User: How does this starting nanobody sit on its target, the putative transcriptional regulator PdtaR from a Methylibium bacterium?

Target: MTAYVVAGLAPERIKPVLDVALARFQHEEALRRELADARTQLSDRKLIDRAKGLLMSRQQLSEDEAYARLRKTAMDRGLRVAEVAQRLIDVADMLG

Nanobody: QVQLVESGGGLVQAGGSLRLSCTASGYIEDIDSVAWYRQAPGKERELVAAIIVGGLILYADSVKGRFTISRDNTKNTVSLQMDSLKPEDTAVYYCNARKYGRGLRDHDDFWGQGTQVTVSS

Model: With each chain numbered sequentially, the binder's CDR2 and framework cover a hydrophobic helical surface around target Leu88, Val91 and Met94, while CDR3 meets target Glu83, Gln86 and Arg87. All structures and outcomes here are computed, with no experimental confirmation. Each trial mutates the baseline, the best binder so far.

User: Are alanine in place of Ser33, asparagine in place of Ala50 and tyrosine in place of Gly54 likely to hurt the interaction?

Model: Yes, they likely hurt it, and none is kept. The original residues only graze target Val91, Thr73 and Arg77. The mutant has no reliable modelled placement, so contacts cannot explain the loss.

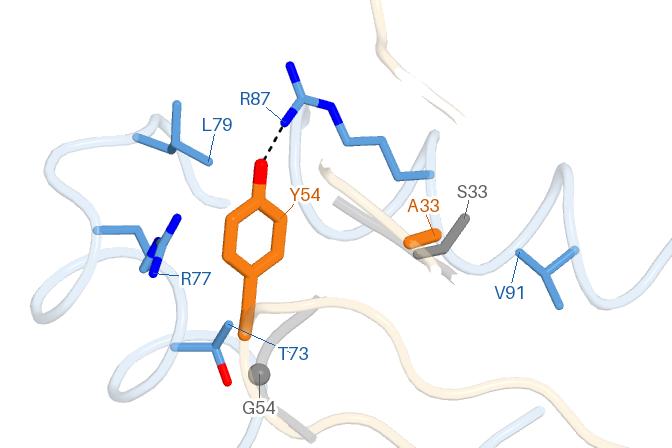
Tyrosine in place of Gly54 and alanine in place of Ser33 near target Thr73, Arg77 and Val91, with old side chains gray, new ones orange and target residues blue. The close-ups each come from a single predicted structure, whose polar contacts are dashed; the text goes by what most predictions agree on, which may be fewer bonds.

User: Does leucine in place of Val53 make a weaker binder?

Model: Not weaker; predicted stronger, in fact. In CDR2, valine rests only against target Arg77. Leucine also reaches Thr73, Leu79, Val84 and Arg87 and adds a backbone hydrogen bond to Arg77, suggesting that its extra length fills available space. It joins the baseline.

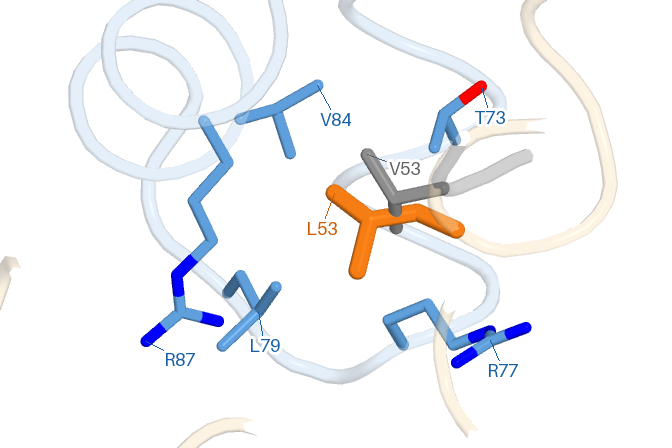
Leucine in place of Val53, with target Thr73, Arg77, Leu79, Val84 and Arg87.

User: With phenylalanine in place of Leu53, isoleucine in place of Leu56 and histidine in place of Arg105, how well does it bind?

Model: Probably less well than before. Phe53 loses target Leu79 and the Arg77 hydrogen bond, Ile56 trades target Thr73 and Leu88 for Leu55, and His105 gives up a salt bridge to target Asp90. Any could contribute, and none is kept.

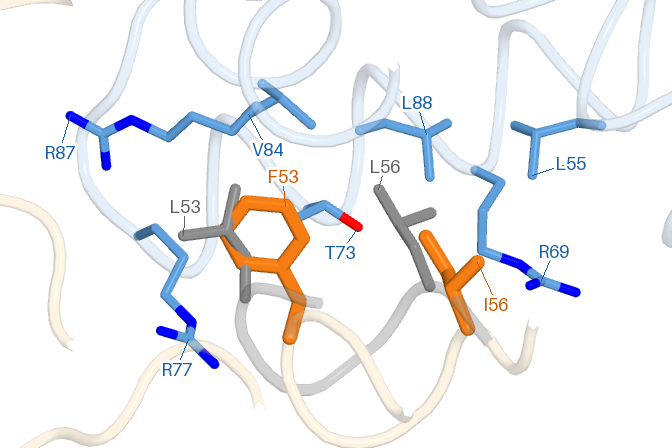
Phenylalanine in place of Leu53 and isoleucine in place of Leu56, with target Leu55, Thr73, Arg77 and Leu88.

User: Would arginine in place of Ile31 and valine in place of Ile52 hurt?

Model: No, they are expected to help. Arg31 in CDR1 lies against target Arg77, where isoleucine has no lasting contact, and the smaller Val52 still covers target Leu88 and Val91. Framework contacts also rearrange. Both mutations carry forward, their contributions unresolved.

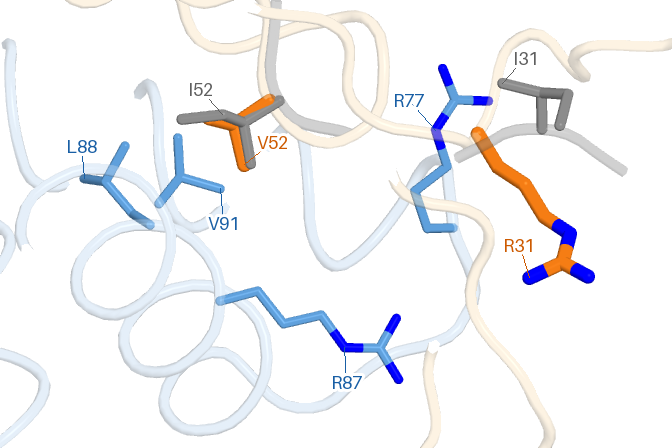
Valine in place of Ile52 and arginine in place of Ile31, with target Arg77, Leu88 and Val91.

User: Does glutamate in place of Gly55 weaken binding?

Model: No, it is predicted to strengthen it. Glycine merely brushes target Thr73. Glutamate hydrogen-bonds to it and forms salt bridges with target Lys72 and Arg77, apparently outweighing repulsion from nearby Asp76. Glu55 enters the baseline.

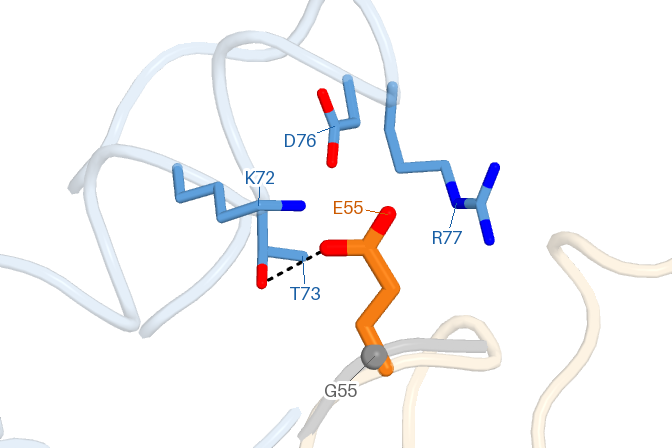
Glutamate in place of Gly55, with target Lys72, Thr73, Asp76 and Arg77.

User: How does it bind with glycine in place of Leu53 and phenylalanine in place of Leu58?

Model: Probably far less well. Gly53 retains the backbone bond to target Arg77 but loses all side-chain packing. Phe58 trades target Leu54 and Ala92 for Leu55 and Gln59, and the binder shifts position. The baseline stands.

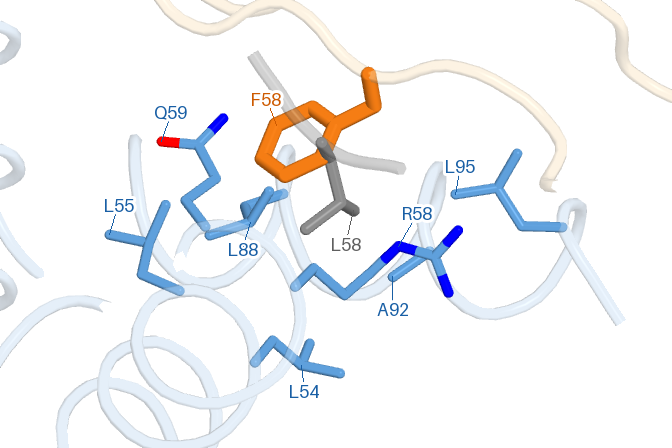
Phenylalanine in place of Leu58, with target Leu54, Leu55, Gln59, Leu88 and Ala92.

User: Are isoleucine in place of Leu53, tryptophan in place of Tyr100 and lysine in place of Arg105 likely to hurt?

Model: Yes, probably badly, so they are dropped. Ile53 keeps leucine's partners and Trp100 adds target Val91, which hardly explains the decline. Lys105 loses the salt bridge to target Asp90 and a hydrogen bond to target Gly96, a possible cause.

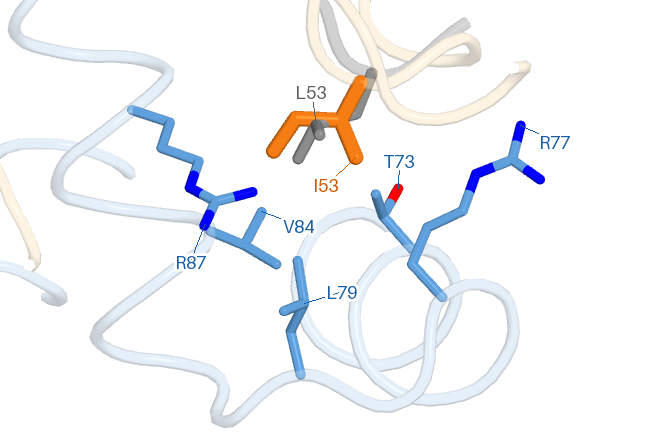
Isoleucine in place of Leu53, with target Thr73, Arg77, Leu79, Val84 and Arg87.

User: Do aspartate in place of Leu53 and aspartate in place of Leu104 make a weaker binder?

Model: Not weaker, just about equivalent in prediction. Asp53 loses target Leu79 and Val84 but forms a salt bridge with Arg87, which may compensate. Asp104 loses its packing and sits near the like charge of target Glu83. Neither is adopted.

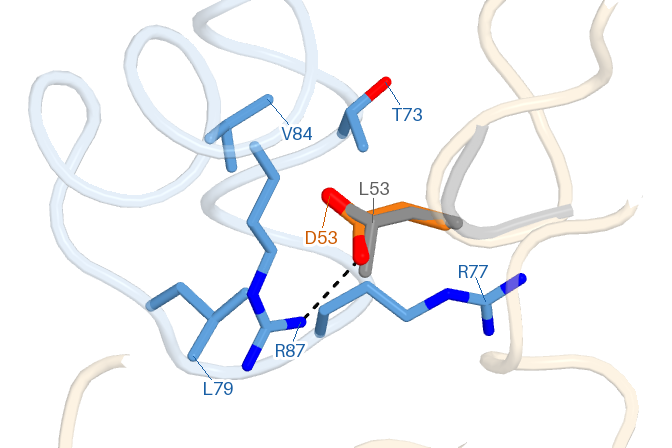
Aspartate in place of Leu53, with target Leu79, Val84 and Arg87.

User: How does it fare with aspartate in place of Gly54, aspartate in place of Tyr100 and glutamate in place of Gly101?

Model: It probably binds much less well. Asp100 gains a salt bridge to target Arg87, but neither glycine replacement adds a firm contact, and binder Glu55 loses its salt bridge to target Lys72. The loops may need glycine's flexibility. The baseline is unchanged.

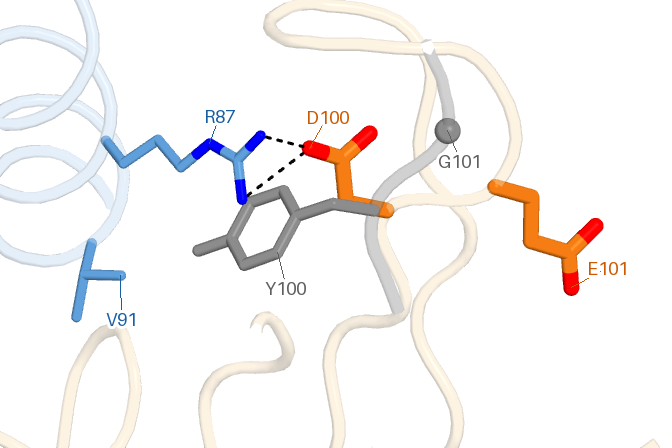
Aspartate in place of Tyr100 and glutamate in place of Gly101, with target Arg87 and Val91.

User: Would valine in place of Ile57 hurt?

Model: No, the interaction probably stays the same. Both hydrogen-bond to target Gln59 through the backbone, so trimming the side chain plausibly matters little. Ile57 stays.

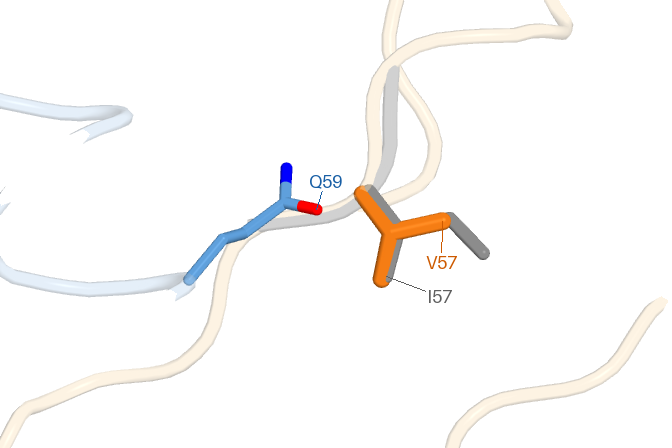
Valine in place of Ile57, with target Gln59.

User: Do alanine in place of Val52 and leucine in place of Tyr59 weaken it?

Model: Yes, a weaker binder is predicted, and both are discarded. Alanine scarcely reaches target Leu88 and Val91, while position 59 only skims target Arg58 either way. Lost hydrophobic packing at 52 seems the likelier cause.

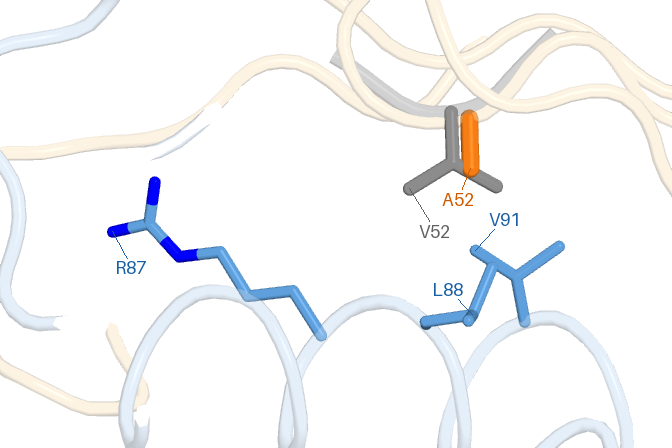
Alanine in place of Val52, with target Leu88 and Val91.

User: How well does it bind with aspartate in place of Glu55 and aspartate in place of Tyr100?

Model: Probably far worse. The shorter Asp55 loses the salt bridges to target Lys72 and Arg77 yet remains near Asp76. Asp100 swaps packing on target Arg87 for a salt bridge. Either could be responsible, and the baseline holds.

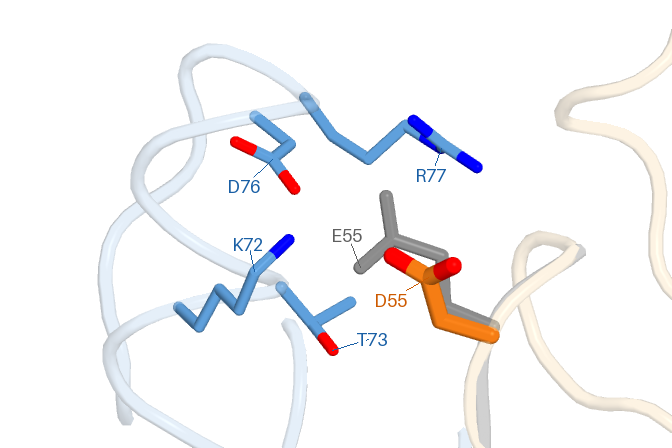
Aspartate in place of Glu55, with target Lys72, Thr73, Asp76 and Arg77.

User: Are serine in place of Gly54 and aspartate in place of Gly103 likely to hurt?

Model: Yes, likely a great deal, so both glycines stay. Ser54 grazes target Arg77 just as glycine does, and Asp103 loses a faint contact with target Arg87. These small differences explain little; altered loop shape is a possibility.

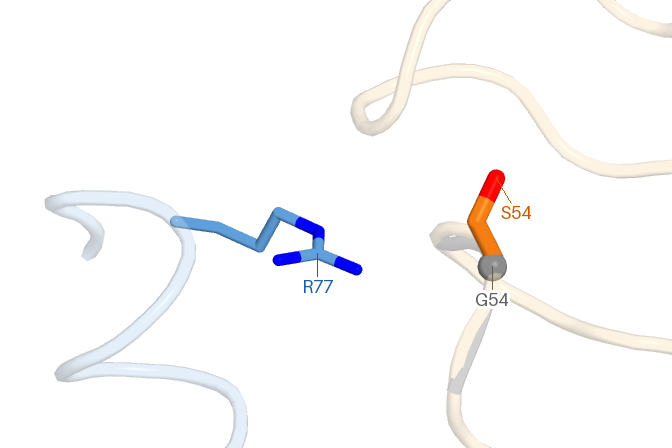
Serine in place of Gly54, with target Arg77.

User: Do threonine in place of Val34, phenylalanine in place of Leu56 and arginine in place of Tyr100 make it weaker?

Model: Not weaker; it is predicted to be stronger. Phe56 keeps target Arg69, Thr73 and Leu88 and adds the hydrophobic Leu55, Leu70 and Val84. Arg100 gains target Leu79 and a salt bridge to Glu83, despite the like charge of Arg87. Position 34 has no stable target contact either way. All three join the baseline, their separate effects unknown.

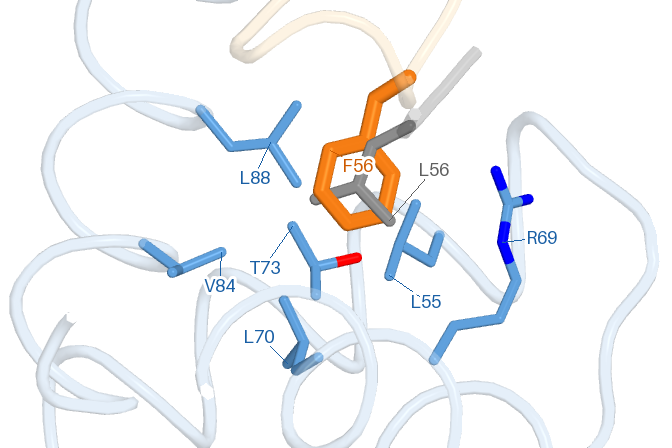
Phenylalanine in place of Leu56, with target Leu55, Arg69, Leu70, Thr73, Val84 and Leu88.

User: With leucine in place of Glu55, how well does it bind?

Model: Probably less well. In this baseline, Glu55 forms its salt bridge with target Arg69. Leucine preserves the backbone bond there and packs against target Thr73 and Arg77, but apparently cannot make up for the charge. Glutamate stays.

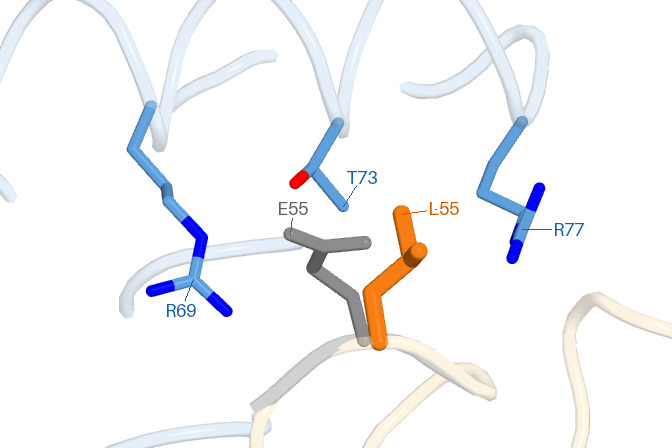
Leucine in place of Glu55, with target Arg69, Thr73 and Arg77.

User: Would tyrosine in place of Leu104 hurt?

Model: No, the interaction probably stays about the same. Tyrosine keeps target Glu83 and Gln86, reaches Ala82 and hydrogen-bonds to Arg80, but the backbone bond to Arg87 disappears. The changes may cancel, and Leu104 remains.

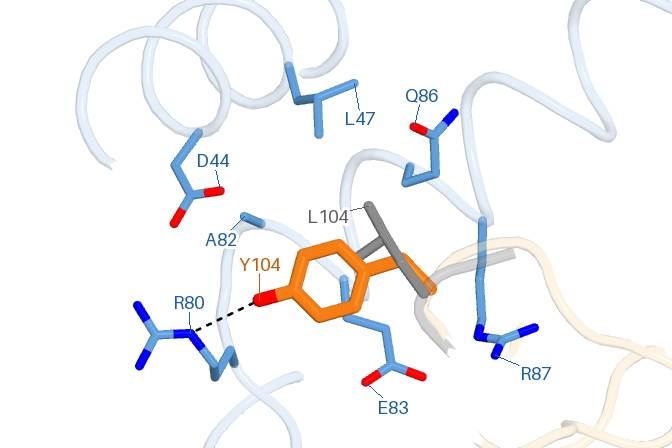
Tyrosine in place of Leu104, with target Arg80, Ala82, Glu83, Gln86 and Arg87.

User: Which design is best overall, and what does this target want?

Model: The best carries Arg31, Thr34, Val52, Leu53, Glu55, Phe56 and Arg100. Its modelled interface is confident, and its predicted binding is far better than the starting design's.

Final sequence: QVQLVESGGGLVQAGGSLRLSCTASGYIEDRDSTAWYRQAPGKERELVAAIVLGEFILYADSVKGRFTISRDNTKNTVSLQMDSLKPEDTAVYYCNARKRGRGLRDHDDFWGQGTQVTVSS

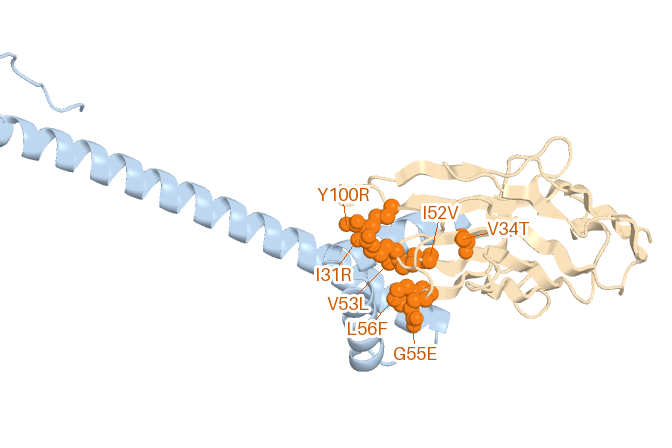
The final complex, with the target pale blue, the binder pale orange and side chains that differ from the start as orange spheres.

The predictions favor a hydrophobic CDR2 core: valine at 52 and leucine at 58 over target Leu88 and Val91, phenylalanine at 56 among target Leu55, Leu70 and Val84, and leucine at 53 beside target Leu79, though aspartate there is tolerated in one pairing. Around it, they favor long charged side chains, with Glu55 reaching the target's basic residues and Arg100 and Arg105 meeting target Glu83 and Asp90. Positions 57 and 104 look more forgiving.

They disfavor removing the charge at 55. Shortening Glu55, shrinking Val52 to alanine, placing aspartate at 100, and replacing Arg105 or the glycines at 54, 101 and 103 also look best avoided, though that evidence comes only from combined mutations.